# Learning a nanobody interface, one mutant at a time

The target is a cupin domain-containing protein from Mycobacteriales: MSPAESTTAPAVLVAAGLTDLAEQNPIRPGTYSPHRAHSGQGFRITHVALDAGVELPEHSATSPIIVQIAQGSVDFVVGETTYRMEQGAILHLEAGVPHAVHSVEAARVIVTFLLG

The starting binder is a nanobody (VHH): QVQLVESGGGLVQPGGSLRLSCAASGFTLDDYAMSWVRQAPGEGFEWVSSILPGFPRRDGDSAKGRFTTSRDDAKNTLYLQMSNLQPEDTGVYYCATGFNVDPRGGYDSWGQGTQVTVSS

A model of the two together, with the target as the first chain:
């Protein structure tokens, strides 16, 4: 799909499950890899694949985000608080809140940006 | 009509600086991973840097410490600020779109490239 192509379908299956996610964005040794999985009106879904023991260093988004762990586990750091997030965990962050992610196990993190 | 148009290349002496631009049209820059990729004469493509909104910039070995990729959403334009240029940096610089900041994820669309020549 080219960058300009928009969806006109009433529903889009972004990923059918973990096998589909793995084909979309393989876990790569020693690093993390954000993959833009889907964009629609007012939102973006990014699939971050992280090897075990990897850091996604502190950063922020200009929009609120919803963070869901599809596979594995991470420590999600917001200021002095660390949230241990396992498969199925859901976390919401307001726009501009600095955060870092440390994978414990190899992990797949689904980040939905709420763009308004 | 997706278009990516690079500019700002030219001839520069070693140690010099250049700022490359990539004007995007037909899509919104912030929806995609954007990358700079270069090709030296007679060589394959080398990933330089990638950005994706909401995530830290990712730099290849050649870019670390010397090059900075940025974007201006109001102008729908990607930039590559290059400093301390050396003859090894000579090549054609392309901007490209993709879905992953990791270069192994591949690229969907490319610009025509802009020539950077660093003469000793």
């Amino acid at each position: 799909m080219s960058p300009a192509e928009s969806t006109t379908a009433p529903a889009v299956l972004v990923a059918a499950g973990l096998t589909d996610l793995a084909e979309q964005n393989p876990i790569r040794p020693g690093t993390y890899s954000p993959h833009r999985a889907h964009s629609g009106q007012g939102f973006r879904i990014t699939h971050v694949a992280l090897d075990a023991g990897v850091e996604l260093p502190e950063h922020s988004a200009t929009s609120p985000i919803i963070v869901q762990i599809a596979q594995g586990s991470v420590d999600f750091v917001v200021g002095e608080t660390t949230y241990r997030m396992e498969q199925g965990a859901i976390l919401h962050l307001e726009a501009g809140v600095p955060h870092a992610v440390h994978s414990v196990e190899a992990a797949r993190v689904i980040v939905t940006f709420l763009l308004g | 009509q997706v278009q990516l148009v690079e500019s700002g290349g030219g001839l520069v002496q070693p140690g010099g600086s250049l700022r490359l631009s990539c004007a995007a049209s037909g899509f919104t820059l912030d929806d995609y991973a954007m990358s700079w990729v270069r090709q030296a004469p007679g060589e394959g493509f080398e990933w330089v840097s990638s950005i994706l909104p909401g995530f830290p910039r990712r730099d290849g070995d050649s870019a670390k410490g010397r090059f900075t990729t940025s974007r201006d959403d109001a102008k729908n334009t990607l930039y590559l600020q290059m400093s301390n240029l050396q003859p090894e940096d000579t090549g054609v610089y392309y901007c490209a779109t993709g879905f992953n900041v990791d270069p192994r994820g591949g690229y969907d669309s490319w610009g025509q490239g802009t020539q950077v020549t660093v003469s000793s």

Residues are numbered sequentially along each chain, not by an antibody scheme. The target site includes a hydrophobic patch on its strands (Pro34, Thr46, Val48, Leu56, Phe113) and the positively charged Arg28, Arg36 and Arg44. The binder's CDR2 loop covers the patch, CDR1 meets Arg36 and Arg44, and CDR3 runs along Pro34 to Arg36 and reaches Arg28.

Every structure and effect described here is a computed prediction, not a measurement. Each mutant is made from the best design so far and compared with it, and only improvements carry forward.

## 1. F55G

Binder Phe55 rests against the target's hydrophobic patch. What happens when F55G removes its side chain?

The mutant scores far below the starting design and cannot be placed reliably on the target. Glycine probably leaves the patch uncovered.

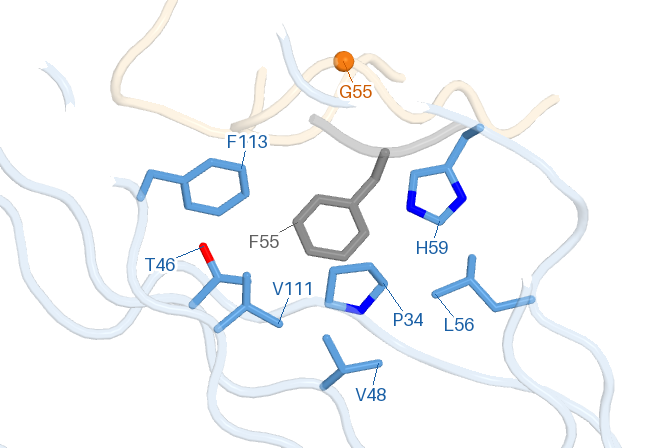
F55G overlaid on the earlier pose, with the old side chain gray, the new residue orange, and target residues including Pro34, Val48 and Phe113 blue. Throughout, dashed lines are the polar contacts of just the one model drawn; some don't hold up in repeat predictions, and the text doesn't count them.

## 2. D102S

Asp102 in CDR3 forms a salt bridge with target Arg28. Can D102S put a neutral hydroxyl in its place?

Binding is predicted to be much weaker. Ser102 hydrogen-bonds to Arg28, but the salt bridge is gone, as is binder Asn100's hydrogen bond to target Asn25. The negative charge seems to matter.

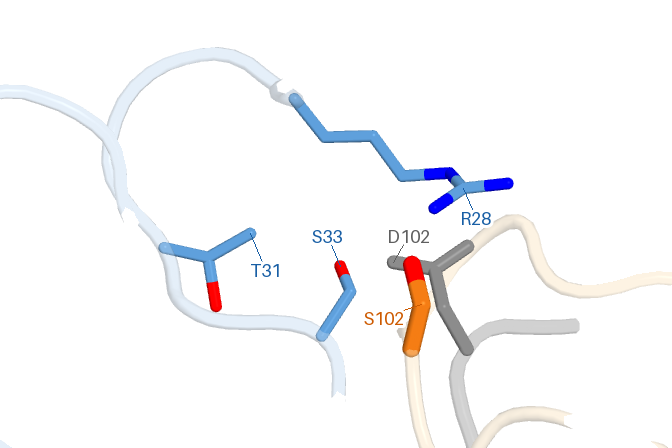
D102S beside target Arg28, Thr31 and Ser33.

## 3. D31F and F99L

Binder Asp31 pairs with target Arg44, while binder Phe99 lies against target His35 and Arg36. How do D31F and F99L fare together?

They are predicted to be very harmful, leaving no dependable binding geometry. The lost charge, the lost ring or both could be responsible.

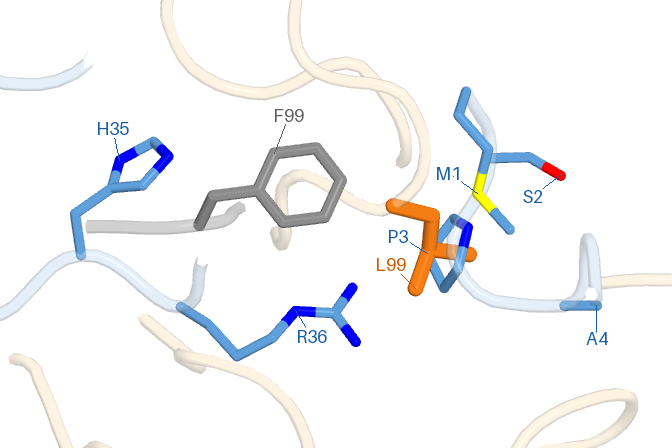
F99L overlaid on the earlier pose, near target His35 and Arg36.

## 4. F55W

Would F55W, with a larger ring, cover the target's hydrophobic patch better than Phe55?

It scores far below the starting design, and its placement is uncertain. The space may suit phenylalanine too closely to admit tryptophan.

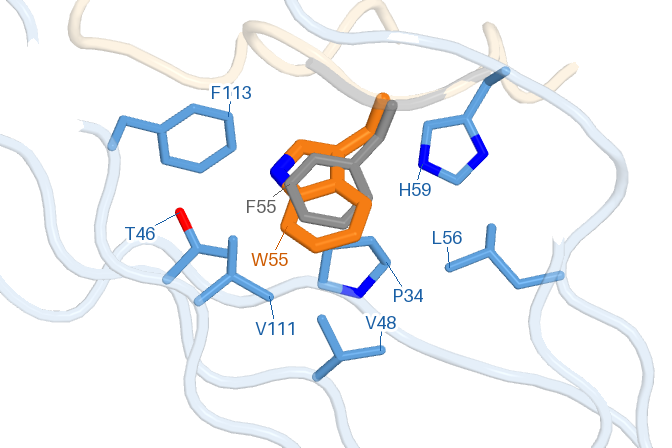
F55W overlaid on the earlier pose, among target Pro34, Leu56 and Phe113.

## 5. P56I

Pro56 in CDR2 nestles against target Leu56, Pro57 and His59. Does P56I, also nonpolar, serve as well?

The mutant is predicted to bind much more weakly, with no trustworthy pose. Proline's rigid ring may shape the loop that presents binder Phe55.

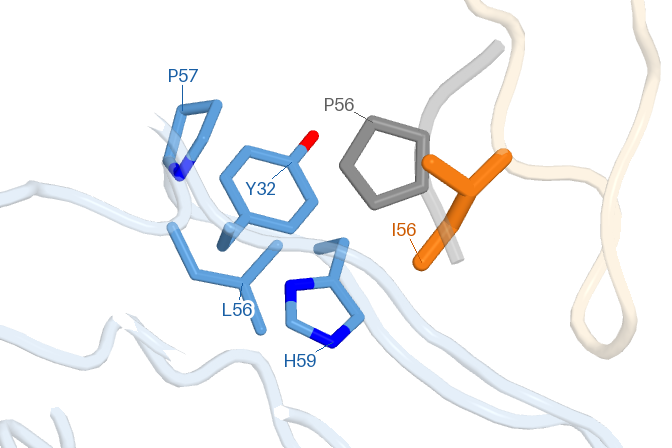
P56I overlaid on the earlier pose, near target Leu56, Pro57 and His59.

## 6. F99S and R104Y

In CDR3, Phe99 touches target His35 and Arg36, and Arg104 lies against the like-charged target Arg28. What follows from F99S with R104Y?

The pair scores far below the starting design and yields no reliable complex. Any relief from repulsion is apparently outweighed, though neither mutation can be singled out.

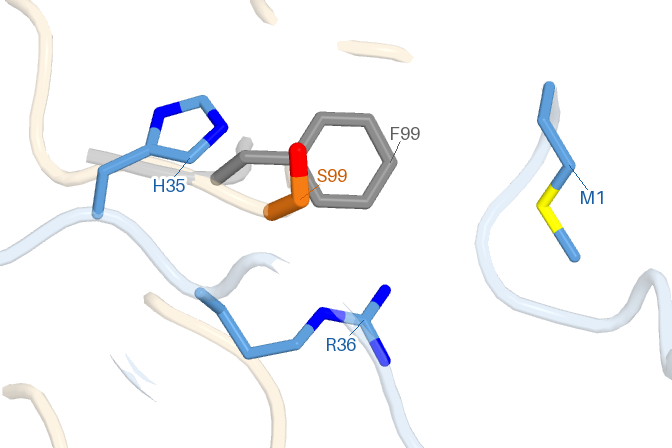
F99S overlaid on the earlier pose, beside target His35 and Arg36.

## 7. G54S

The backbone of binder Gly54 hydrogen-bonds to target His59. Is there room for the small side chain that G54S adds?

The mutation is predicted to be very harmful, and the pose becomes uncertain. This part of CDR2 may need glycine's small size or backbone freedom.

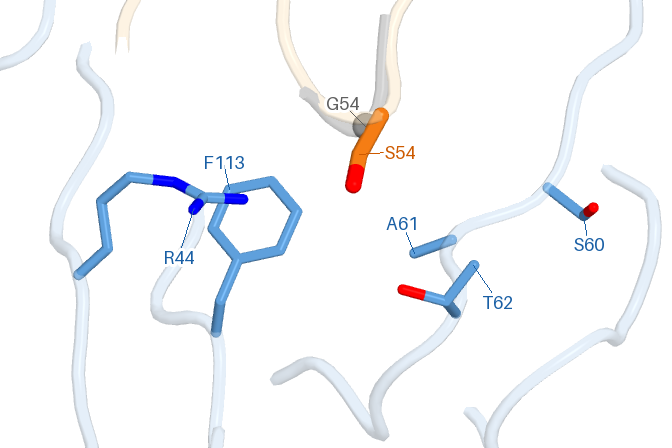
G54S near target Arg44, Ser60 and Phe113.

## 8. F99G and D108V

Binder Phe99 leans on target His35 and Arg36, whereas binder Asp108 only grazes target Met1 and Pro3. What do F99G and D108V do?

Predicted binding is far weaker, with no settled placement. Glycine might loosen CDR3's backbone pairing with the target, but Val108 could also contribute.

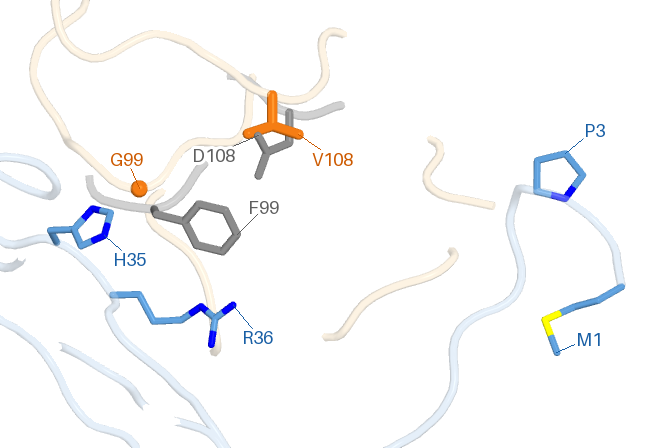
F99G and D108V with target Met1, Pro3, His35 and Arg36.

## 9. F55D and S109E

Binder Phe55 covers the hydrophobic patch, and binder Ser109 brushes target Pro3. Do the acidic mutations F55D and S109E suit this arginine-rich site?

The mutant scores far below the starting design and lacks a credible pose. Burying a charge against the patch is a plausible cost, although the two effects are not separated.

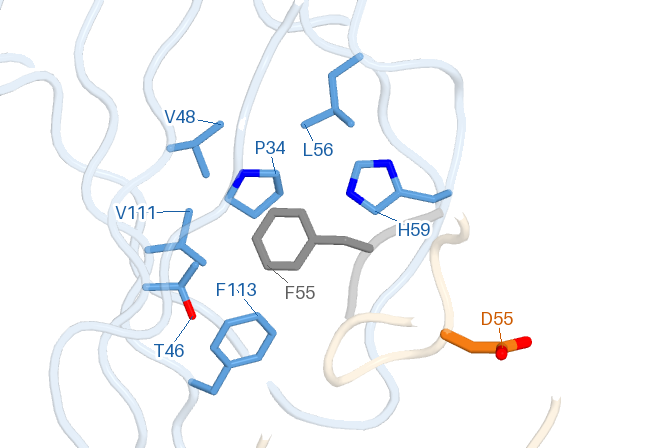
F55D overlaid on the earlier pose, among target Val48, Leu56 and Phe113.

## 10. Y32I and D102Q

Binder Tyr32 touches and hydrogen-bonds to target Pro3 and Arg36, while binder Asp102 pairs with target Arg28. Are Y32I and D102Q tolerated?

Together they are predicted to be very harmful, and no reliable pose emerges. Glutamine, like serine earlier, cannot form the salt bridge, and losing the tyrosine may add to the cost.

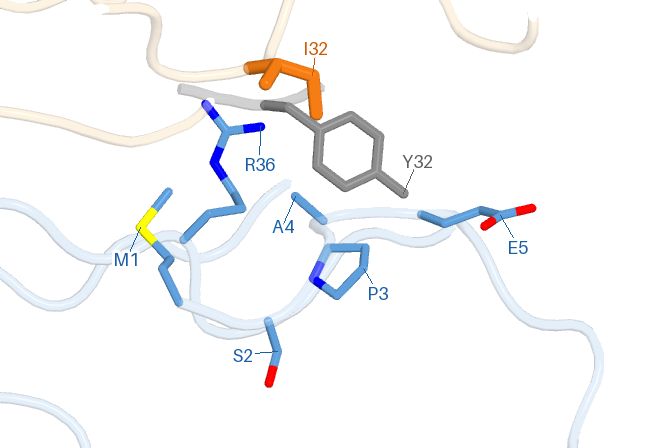
Y32I near target Pro3, Ala4 and Arg36.

## 11. F27I

Phe27 in CDR1 rests on Pro3, near the target's N-terminus. What if F27I swaps the ring for a branched side chain?

This mutant scores above the starting design and becomes the best design so far. Ile27 makes no consistent target contact, and binder Arg58 loses its hydrogen bond to target Thr31, so the contacts do not explain the gain.

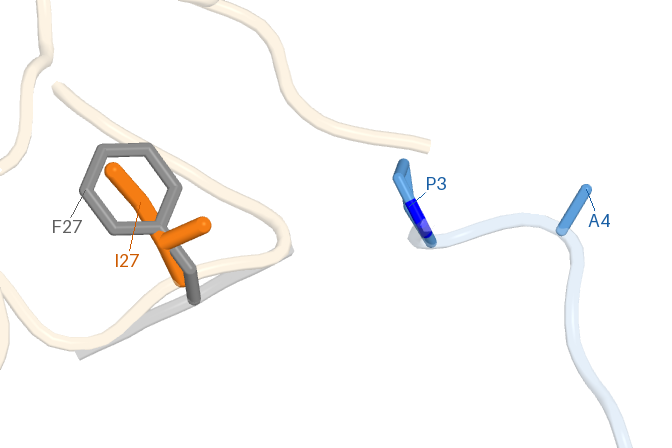
F27I beside target Pro3 and Ala4.

## 12. D31F

Binder Asp31 forms a salt bridge with target Arg44, touches Ser39 and hydrogen-bonds to Arg36 through its backbone. How does D31F fare without F99L?

It is predicted to bind much more weakly than the F27I design, with its position unresolved. A bulky neutral ring probably cannot replace an acid beside these arginines.

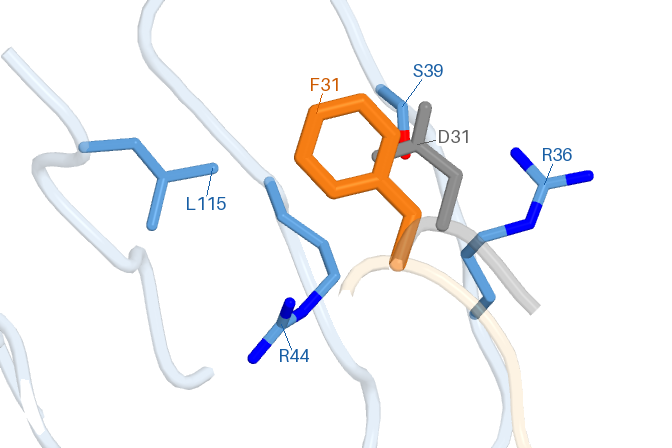
D31F near target Arg36, Ser39 and Arg44.

## 13. P53G

Pro53 in CDR2 has only marginal contact with target Phe113. Does P53G make a difference?

It scores far below the best design so far. Gly53's backbone hydrogen-bonds to target Arg36 and binder Arg58 settles against target Tyr32, but binder Phe99 loses its packing against Arg36. Proline's value may lie in stiffening the loop.

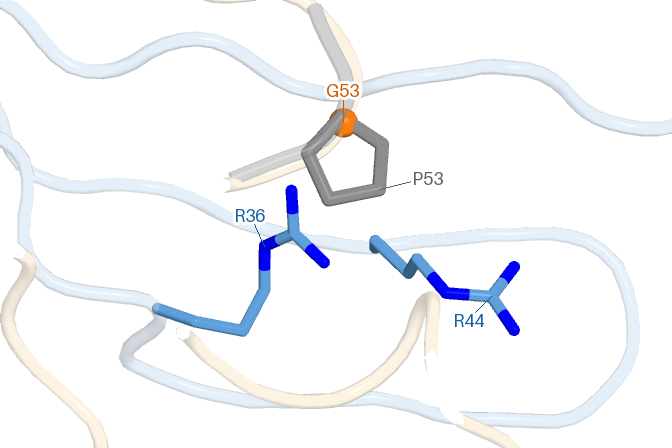
P53G with target Arg36 and Arg44.

## 14. D30R and F55T

Binder Asp30 hydrogen-bonds through its backbone to target Arg44, and binder Phe55 occupies the hydrophobic patch. What comes of D30R with F55T?

The combination is predicted to be very harmful, and its binding mode is unclear. Arg30 might repel Arg44, and threonine may be too small for the patch.

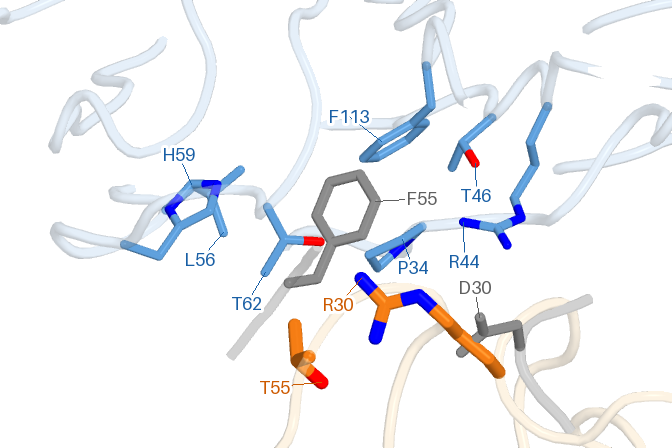
F55T and D30R overlaid on the earlier pose, near target Pro34, Arg44 and Phe113.

## 15. R58K and F99Y

Arg58 in CDR2 hydrogen-bonds to the backbone of target Tyr32, and binder Phe99 contacts target His35 and Arg36. What do the conservative mutations R58K and F99Y bring?

The mutant is predicted to bind more tightly, so both join F27I in the best design so far. Lys58 keeps the backbone bond, lies against target Tyr32 and hydrogen-bonds to Thr31. Tyr99 retains backbone pairing with target Arg36 but loses the old ring's packing, while binder Asn100 gains a hydrogen bond to target His35. The added polar contacts may explain the gain, though neither mutation can take sole credit.

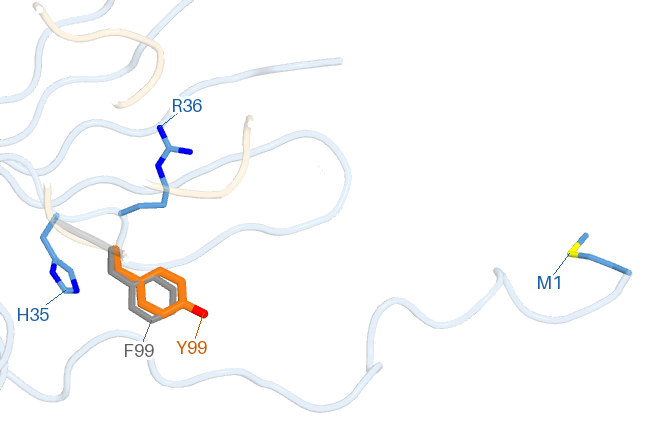
F99Y beside target Met1, His35 and Arg36.

## 16. G54S

Binder Gly54 now only skims target His59, Ser60 and Phe113. Does G54S behave differently in this setting?

Again it scores far below the best design so far, without a dependable pose. That points to loop shape or crowding more than to the earlier hydrogen bond.

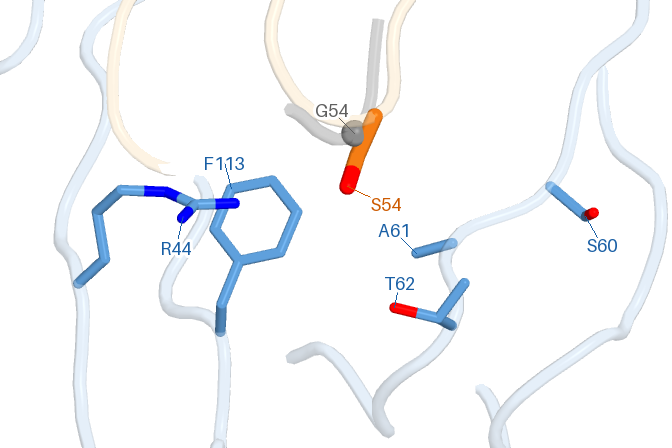
G54S with target Ser60, Thr62 and Phe113.

## 17. R104I

Binder Arg104 still lies against target Arg28, positive beside positive. Does removing the binder's charge with R104I help?

Predicted binding is much weaker. Ile104 still touches Arg28, binder Tyr99 gains contact with target His35, and binder Asp102 hydrogen-bonds to target Ser33. However, binder Asp30 loses a salt bridge to target Arg44, and binder Leu52 loses contact with target Arg36. A shift across the interface may outweigh the relief from repulsion.

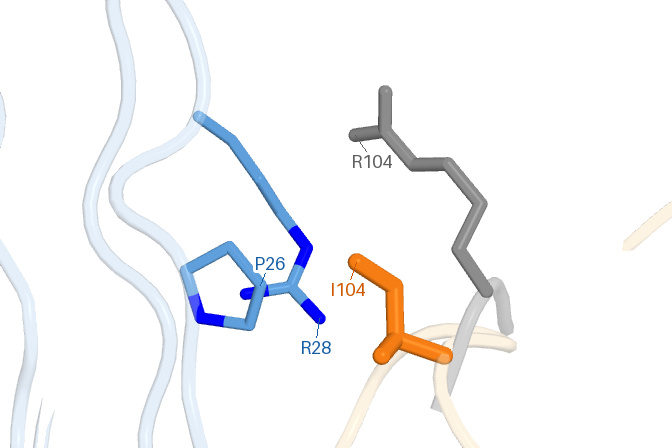
R104I near target Pro26 and Arg28.

## What this target wants

The best design overall carries F27I, R58K and F99Y and scores far above the start: QVQLVESGGGLVQPGGSLRLSCAASGITLDDYAMSWVRQAPGEGFEWVSSILPGFPRKDGDSAKGRFTTSRDDAKNTLYLQMSNLQPEDTGVYYCATGYNVDPRGGYDSWGQGTQVTVSS

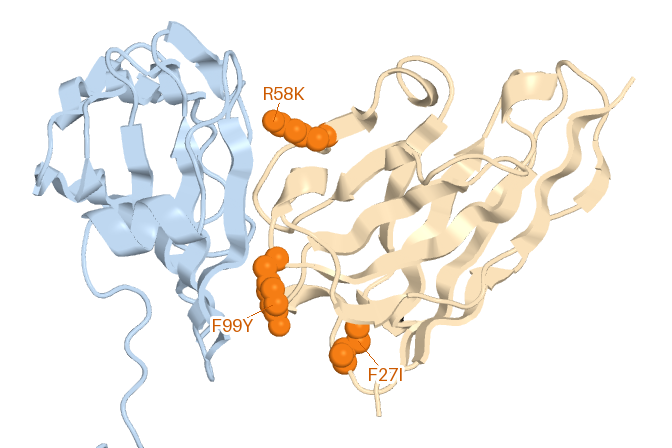
The final complex, with the target pale blue, the binder pale orange and the side chains changed by F27I, R58K and F99Y as orange spheres.

The predictions favor phenylalanine at binder position 55 for the target's hydrophobic patch, with Pro53, Gly54 and Pro56 probably holding it in place. They also favor acids facing the target's arginines: Asp30 and Asp31 at Arg44, and Asp102 at Arg28.

In CDR3, positions 99 and 101 pair their backbones with target Arg36 and Pro34, and Asn100 hydrogen-bonds to target Asn25 and His35. An aromatic residue at binder position 99 and lysine at 58 appear suitable, although both positions change only in double mutants. Isoleucine is favored over phenylalanine at 27 for reasons the contacts do not reveal.

The predictions argue against shrinking or enlarging binder Phe55, replacing the glycine and prolines around it, or removing the acids at 31 and 102. They also disfavor trading binder Arg104 for isoleucine, however unpromising its like-charge contact looks.